# Fitting a nanobody to a DUF1844 protein

How does one binding surface accommodate oily side chains, negative charges and a protruding loop all at once? That is the problem posed by this DUF1844 domain-containing protein from Deinococcus. Its helices mix hydrophobic and acidic residues, while the adjoining loop sets a glutamate beside a phenylalanine. Everything here, structures and effects alike, is predicted, and no binding measurements are involved.

Target sequence: MPNADFVGLVQSLLSTAEGAMGEFSPVHHRVQNDGLARDRAKKTVESSLRLLIMLQEKTRGNLDFTESDILSSAIQVVRDYHHQFEA

Starting nanobody (VHH) sequence: EVQLVESGGGLVQTGDSLRLSCAASGSDFSKYVAAWFRQAPGKQRELVARVSRLGFTDYADFAKVRFTISRDTAKQTVYLQMSSLRPEDTAVYYCAVSRAGTGYWGQGTQVTVSS

Predicted starting complex, target first:
């Protein structure tokens, strides 16, 4: 049984990155209309990724299967976003 | 690329329920955030609900109680279950998907709620 607070934290970090990328988040908006806005979006995505990876390291060995799957999947999604700024 | 086809719209009465469906084809639907939007005459298009790649849902305030978004990744389909419909819900409802800022939209399905 996944811990709801843990899942909520992962969801919040993912949602922040989604908002920066303009992925229909009601709490965030797309910021791709100027260079400063793009730089802020990149930094937001990077921050979410760093926090998710820190969370993975600090919880090593202490997650159930569902918690681990959610976290690793969120990391993969945010990595995909980060790679879009590398292009 | 993704092609989206909405269905399930129509003319209904106040208090009725409807389920809208959005069938996706082309690319792996599971890699996209999916959403429903609506646009009433003379109003801006507005978000109704979204569902993330991992299944997390978010709703506009007007939709939180009466509407439910869901997705079936195996069927490449996203749904919007609408209940307790009101004349204010009259709009064209659009399905949309997005990945990394690249988005695709359906043609829309009309929902009309009479009093």
């Amino acid at each position: 049984m996944p811990n709801a607070d843990f899942v909520g934290l992962v969801q919040s970090l993912l949602s922040t990155a989604e908002g920066a990328m303009g992925e229909f988040s009601p709490v965030h908006h797309r910021v791709q209309n100027d260079g400063l806005a793009r730089d802020r979006a990149k930094k937001t995505v990077e921050s979410s990724l760093r926090l998710l990876i820190m969370l993975q390291e600090k919880t090593r060995g202490n997650l159930d299967f569902t918690e681990s799957d959610i976290l690793s999947s969120a990391i993969q999604v945010v990595r995909d976003y980060h790679h879009q700024f590398e292009a | 690329e993704v092609q989206l086809v909405e269905s399930g719209g129509g003319l209904v009465q106040t208090g009725d329920s409807l389920r809208l469906s959005c069938a996706a084809s082309g690319s792996d639907f599971s890699k996209y955030v999916a959403a429903w939007f609506r646009q009433a005459p003379g109003k801006q298009r507005e978000l109704v609900a979204r569902v993330s790649r991992l299944g997390f849902t978010d709703y506009a305030d007007f939709a939180k109680v009466r509407f439910t978004i869901s997705r079936d990744t195996a069927k490449q389909t996203v749904y919007l279950q609408m209940s307790s419909l009101r004349p204010e819900d009259t709009a064209v409802y659009y399905c949309a998907v997005s990945r990394a800022g690249t988005g695709y939209w359906g043609q829309g399905t009309q929902v009309t709620v009479s009093s």

Numbering runs sequentially along each chain, with no antibody scheme applied. Each round mutates the parent, the best design so far, and is compared with it. Mutations always refer to the nanobody, whose three binding loops are CDR1, CDR2 and CDR3.

## CDR2 and the target's helices

What does p.Arg53Pro/p.Gly101Ser, spanning CDR2 and CDR3, do to the starting design? It is predicted to weaken binding, so the parent stays. Arg53 lies against the target's Val77 and forms a salt bridge with Asp80, whereas proline only grazes Glu18. Position 101 hardly meets the target in either form. New contacts from binder Val33 and Arg99 do not compensate. The lost charge pair is a plausible cause, though this round cannot separate the mutations.

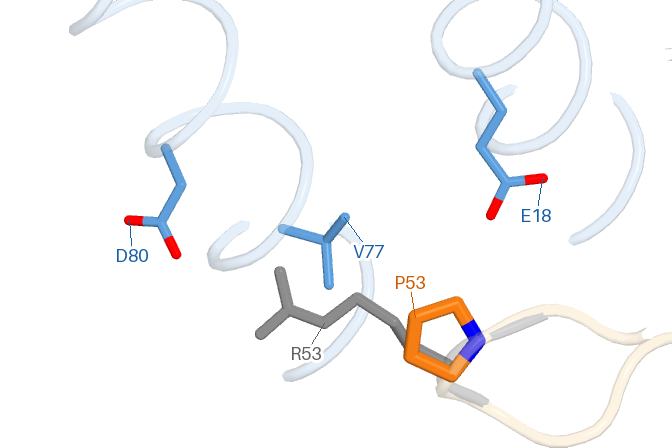
The p.Arg53Pro site with target Glu18, Val77 and Asp80; in the close-ups, old side chains are gray, new ones orange and target residues blue. These views use one predicted model apiece and draw its polar contacts as dashes; only those that persist from model to model count as bonds in the text.

And if the neighbouring CDR2 residue loses a carbon, through p.Leu54Val? This is predicted to strengthen binding, and Val54 is carried forward. Both side chains rest on the target's Leu14, Ser73 and Ala74, so their own contacts do not explain the gain. Binder Phe56, however, now reaches target Ile70. Perhaps the shorter valine lets the loop settle closer to the helices.

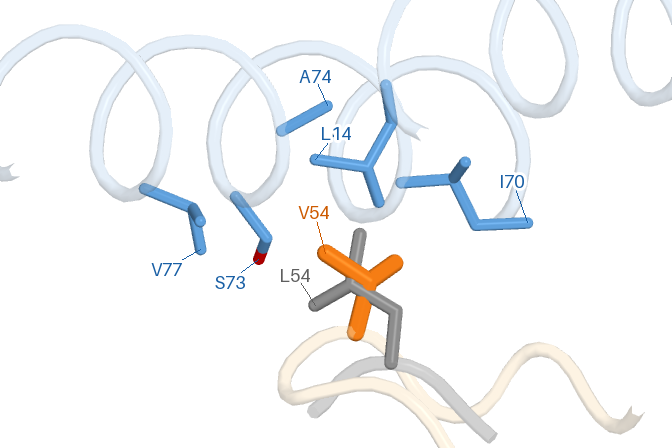
The p.Leu54Val site with target Leu14, Ile70, Ser73, Ala74 and Val77.

## Around the target's loop

How does CDR3 respond to one polar residue replacing another, in p.Ser98Asn? The mutation is predicted to be harmful and is dropped. Ser98 hydrogen-bonds to the target's Glu23 and nestles against Glu23 and Phe24. Asparagine keeps Phe24 but bonds to the Gly22 backbone instead, while binder Gly101 loses its backbone bonds to target Met21 and Glu23. The short hydroxyl probably fits the glutamate better than a longer amide does.

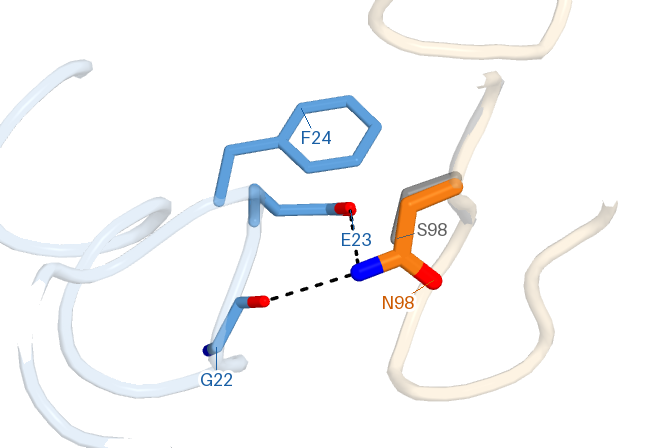
The p.Ser98Asn site with target Gly22, Glu23 and Phe24.

What follows from two aromatic rings in CDR1, p.Val33Tyr/p.Ala35Trp? They are predicted to weaken binding severely, and neither is kept. In the parent, Val33 touches the target's Glu23 and Ala35 touches Phe24. The variant yields no reliable arrangement of the complex, so its contacts cannot be read. Crowding of the target's loop is a reasonable guess, with either ring or both responsible.

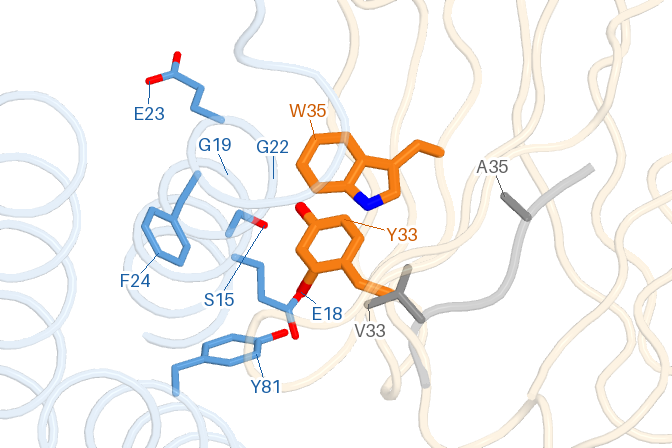
The p.Val33Tyr/p.Ala35Trp sites with nearby target residues, including Glu18, Glu23, Phe24 and Tyr81.

What about p.Ser52Asn/p.Gly103Lys, in CDR2 and CDR3? The pair is predicted to be helpful, and both join the parent. Ser52 only brushes the target's Leu14 and Glu18, but asparagine lies against Glu18 and hydrogen-bonds to it. Gly103 has no lasting contact, while lysine bonds to the target's Gly22 backbone and leans on Phe24. An amide can donate to a carboxylate, and lysine offers both a donor and a greasy stem, so either could supply the gain.

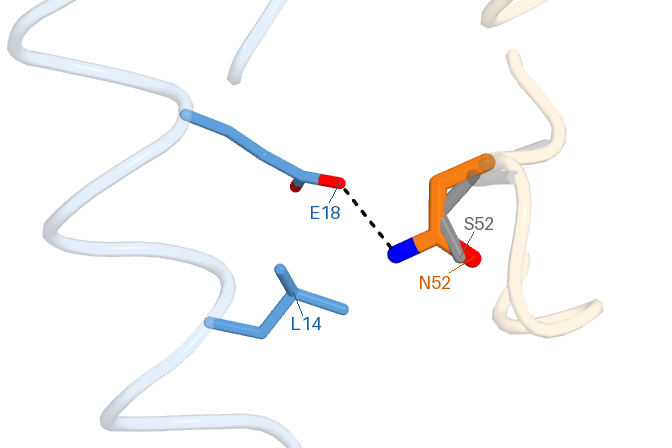
The p.Ser52Asn site with target Leu14 and Glu18.

## The helical face and its surroundings

Suppose a CDR2 ring becomes a branched chain: how does p.Phe56Ile fare? It is predicted to weaken binding, and phenylalanine stays. Phe56 spreads across the target's Val7, Gln11, Leu14 and Ile70, of which isoleucine retains only Gln11. Hydrophobicity alone seems insufficient, presumably because spanning this patch takes a broad side chain.

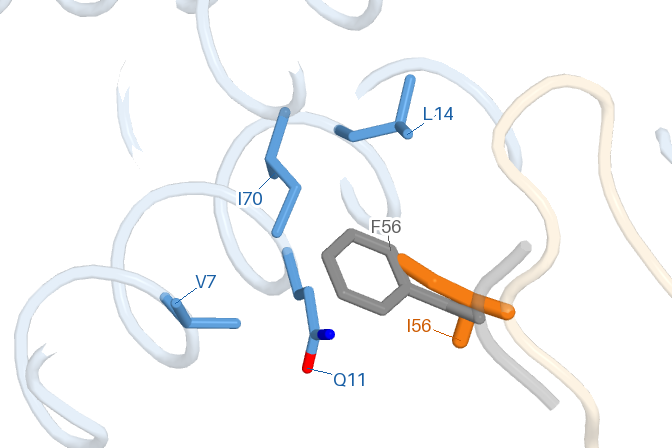
The p.Phe56Ile site with target Val7, Gln11, Leu14 and Ile70.

What do histidines in CDR1 and CDR3 bring, in p.Val33His/p.Arg99His? Together they are predicted to be harmful, so the parent is unchanged. His33 keeps valine's contact with target Glu23, adds Phe24 and bonds to the Phe24 backbone. His99 bonds to Glu23 through its own backbone, but arginine's salt bridge with target Asp80 is gone. Histidine is shorter than arginine and mostly neutral, though its bulk at position 33 could equally be the problem.

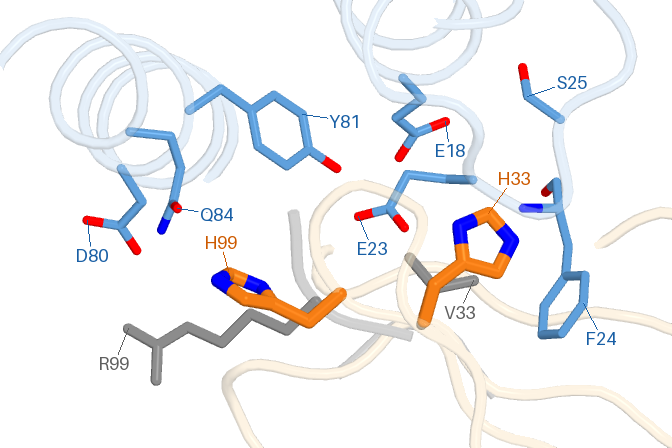
The p.Val33His/p.Arg99His sites with nearby target residues, including Glu23, Phe24 and Asp80.

How does a polar residue do in CDR2, with p.Phe56Asn? It is predicted to weaken binding greatly and is discarded. No dependable complex emerges to compare with the ring's coverage of target Val7, Gln11, Leu14 and Ile70. Asparagine gives up both breadth and hydrophobicity, which may be why it fares worse than isoleucine.

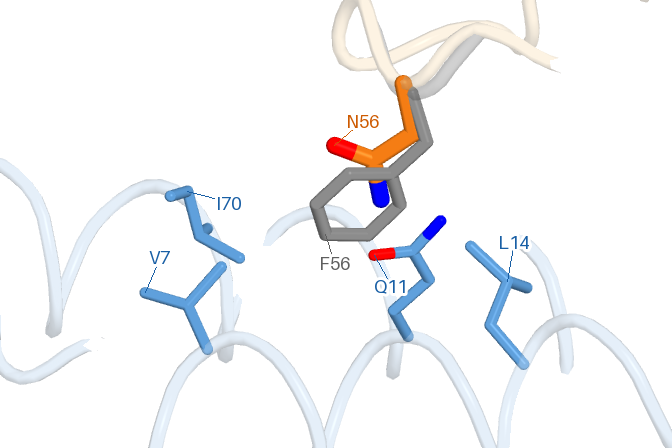
The p.Phe56Asn variant laid onto the parent's pose, with target Val7, Gln11, Leu14 and Ile70.

## CDR3 and the acidic residues

What happens when a CDR3 glycine acquires a ring, through p.Gly101His? The mutation is predicted to be harmless but no advance, and the parent stands. Glycine's backbone bond to target Glu23 disappears, histidine finds no stable partner, and binder Ser98 no longer presses against Glu23. These particular contacts apparently contribute little.

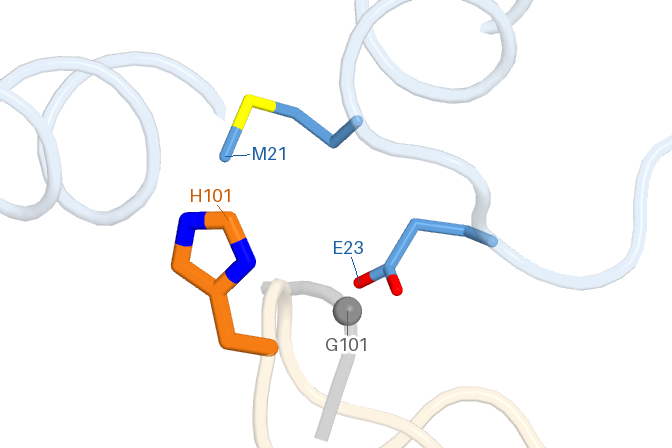
The p.Gly101His site with target Met21 and Glu23.

And what of shrinking residues in CDR2 and CDR3 together, with p.Arg53Asn/p.Ser98Ala? This is predicted to be very harmful and is set aside. The complex is too uncertain for new contacts to be described. Chemically, the variant lacks both the charge that pairs with target Asp80 and the hydroxyl available to bond with Glu23, so it may have lost two polar anchors at once.

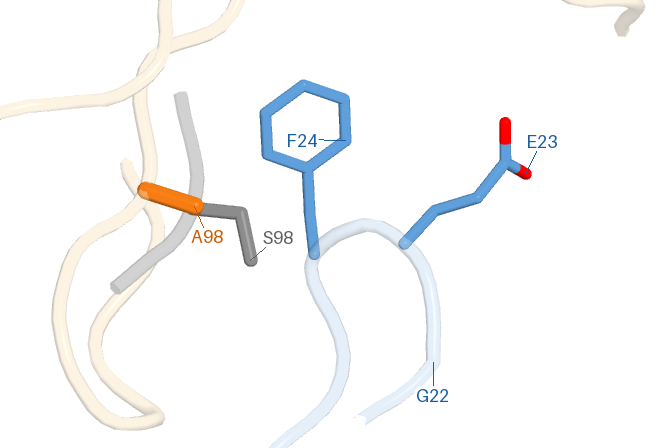
The p.Ser98Ala site with target Gly22, Glu23 and Phe24.

What does p.Gly101Ser do by itself? Binding is predicted to stay about the same, and glycine is retained. Like histidine, serine gives up the backbone bond to target Glu23 and makes no persistent contact. This tolerance points toward Pro53 as the trouble in the opening round, although the parent has changed since then.

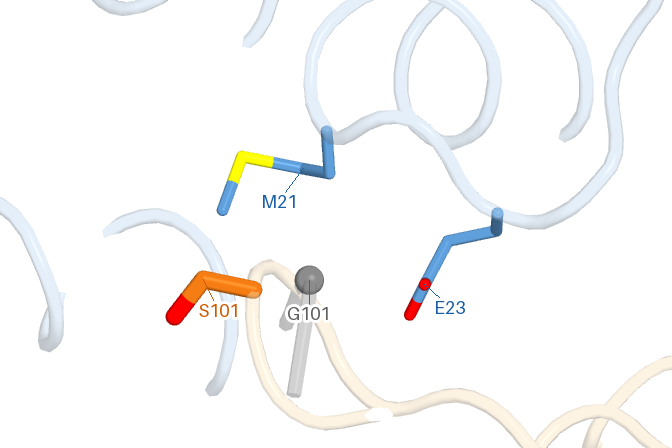
The p.Gly101Ser site with target Met21 and Glu23.

And p.Arg53Asn by itself? It is predicted to weaken binding, so arginine remains. Asparagine scarcely reaches the target's Val77 and makes no salt bridge with Asp80, suggesting that length and positive charge suit this position. The loss is smaller than with p.Arg53Asn/p.Ser98Ala on the same parent, so removing the Ser98 hydroxyl appears to add harm of its own.

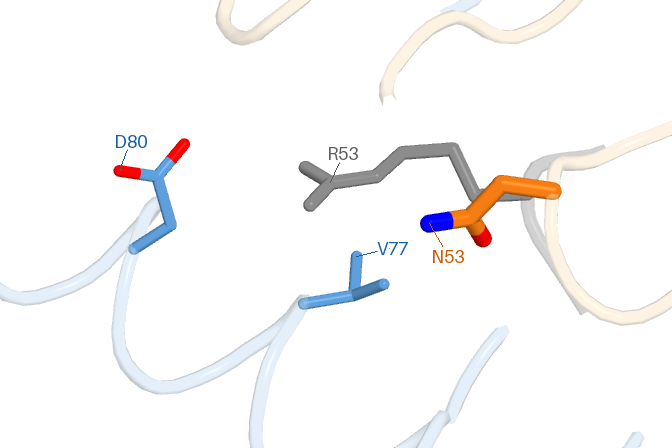
The p.Arg53Asn site with target Val77 and Asp80.

## The Phe24 pocket and its flanks

Where does p.Ala35Trp/p.Asp58Tyr, in CDR1 and CDR2, lead? It is predicted to weaken binding sharply and is not kept. Trp35 touches target Glu23 as well as Phe24, but binder Phe37 and Ala96 lose Phe24, and Tyr58 loses aspartate's contact with target Pro26. Binder Gly101 and Thr102 pick up target His28, His29 and Arg30, suggesting a shifted fit. Tryptophan may fill the space Phe24 needs, though it is never tested alone.

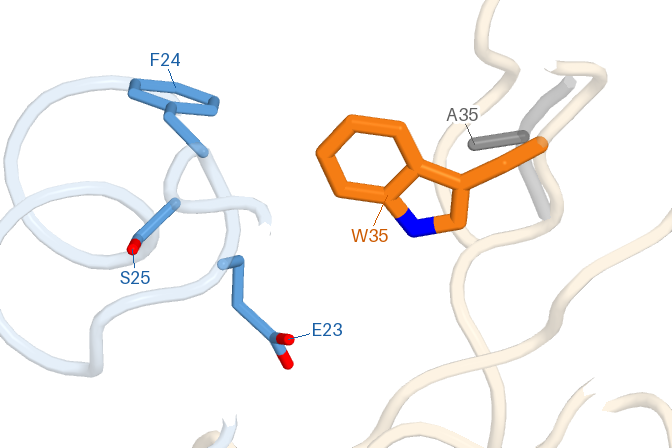
The p.Ala35Trp site with target Glu23, Phe24 and Ser25.

What does a ring do in CDR3, with p.Ala100Phe? It is predicted to strengthen binding, and the variant becomes the parent. Alanine's packing is limited to target Gln84, whereas phenylalanine also reaches Met21, Asp80 and Tyr81, keeping the backbone bond to Glu23. Binder Arg99 loses its salt bridge with Asp80, so that bridge is dispensable here. Covering the methionine and tyrosine probably outweighs it.

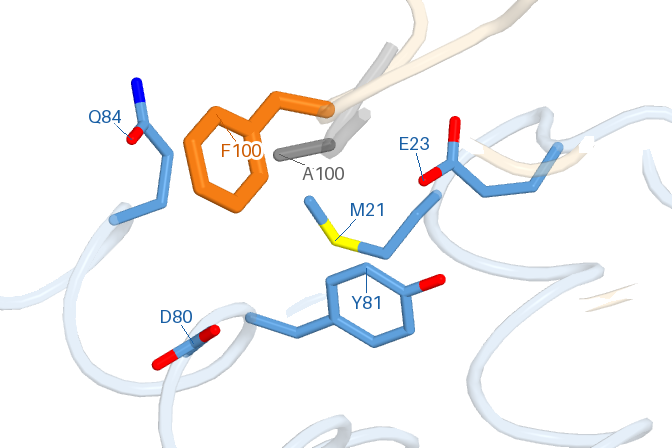
The p.Ala100Phe site with target Met21, Glu23, Asp80, Tyr81 and Gln84.

How much do two conservative CDR2 mutations, p.Asn52Gln/p.Asp58Asn, matter? They are predicted to be strongly harmful, and both are dropped. Gln52 keeps asparagine's contacts with target Glu18 and adds a bond to Ser15. Asn58 leaves target Pro26 and only skims Gln11, while binder Val54 loses Ile70 and Val33 gains Phe24. CDR2 may be displaced, but these modest shifts do not fully explain so large a loss.

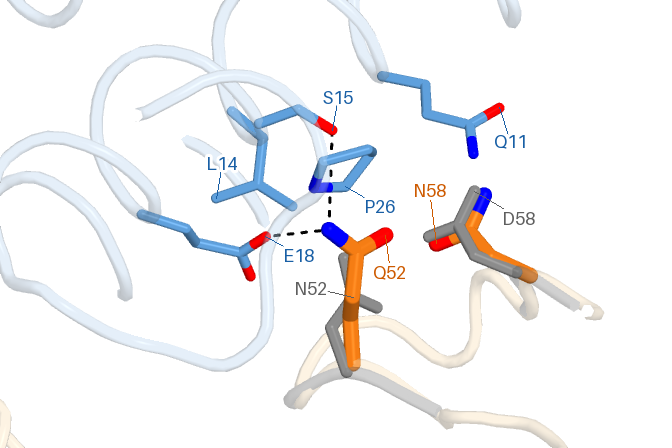
The p.Asn52Gln/p.Asp58Asn sites with target Gln11, Leu14, Ser15, Glu18 and Pro26.

What comes of smaller side chains in CDR1 and CDR3, p.Val33Ser/p.Phe100Ala? Binding is predicted to weaken substantially, leaving the parent in place. Ser33 trades valine's packing on target Glu23 for a hydrogen bond. Ala100 keeps its backbone bond but gives up the ring's contacts with target Met21, Asp80, Tyr81 and Gln84, and binder Ser98 and Gly101 lose contacts with Glu23. Removing the ring likely costs its earlier gain, and serine may add to the damage.

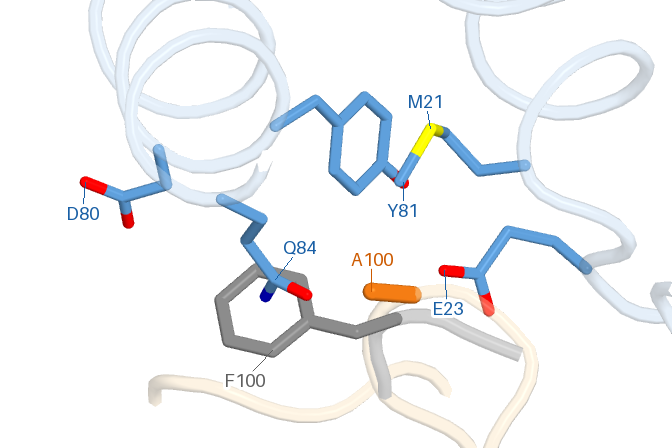
The p.Phe100Ala site with target Met21, Glu23, Asp80, Tyr81 and Gln84.

How does the nonpolar pair p.Val33Pro/p.Phe56Leu compare? It is predicted to be harmful and is not adopted. Pro33 makes only glancing contact with target Glu23, Phe24 and Tyr81. Leu56 keeps target Val7, Gln11 and Ile70 but misses Leu14, and binder Asn52 stops packing against Glu18. New hydrogen bonds from binder Arg50, Thr57 and Asp58 to target Ser15 or Gln11 do not rescue it. Reduced coverage at position 56 fits the earlier rounds, though proline may share the blame.

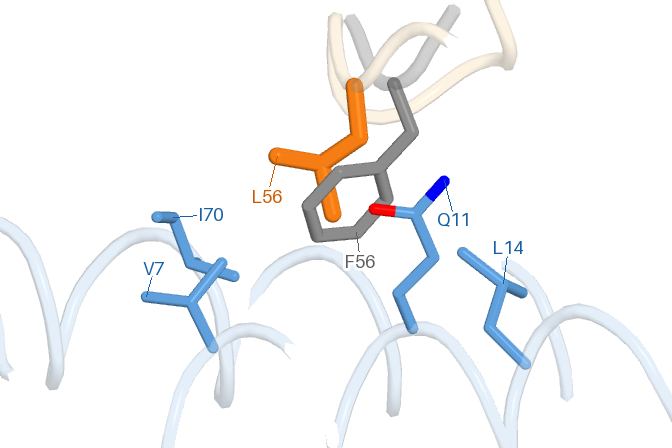
The p.Phe56Leu site with target Val7, Gln11, Leu14 and Ile70.

## The whole interface

The best design carries p.Ser52Asn/p.Leu54Val/p.Ala100Phe/p.Gly103Lys. It is predicted to bind far more strongly than the starting nanobody, and its interface is modelled with confidence.

Final nanobody sequence: EVQLVESGGGLVQTGDSLRLSCAASGSDFSKYVAAWFRQAPGKQRELVARVNRVGFTDYADFAKVRFTISRDTAKQTVYLQMSSLRPEDTAVYYCAVSRFGTKYWGQGTQVTVSS

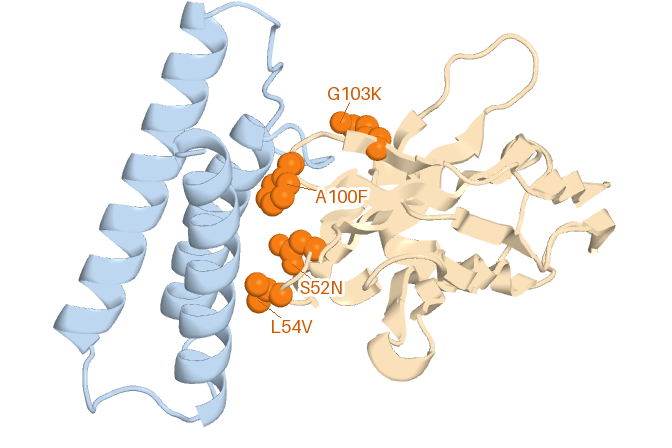
The whole final complex, with the target pale blue, the binder pale orange and side chains that differ from the start as orange spheres.

So what does this target want? On its helices, the predictions favor broad aromatic rings at binder positions 56 and 100, with a compact valine at 54. For its acids, they favor Arg53 facing Asp80 and the small Ser98 hydroxyl facing Glu23. Asn52 at target Glu18 and Lys103 at Gly22 and Phe24 are favored as a pair. Binder Arg50, never varied, also forms a salt bridge with Glu18 and bonds to the target loop's backbone.

The target's Phe24 appears to need room among binder Ala35, Phe37 and Ala96. The predictions therefore argue against tryptophan at 35 and for keeping Val33 and Asp58, although these positions change only alongside others. Position 101 tolerates serine or histidine without gain. Above all, the predictions discourage shrinking Arg53 or either aromatic ring, replacing Ser98, and counting on extra hydrogen bonds to make up for lost packing.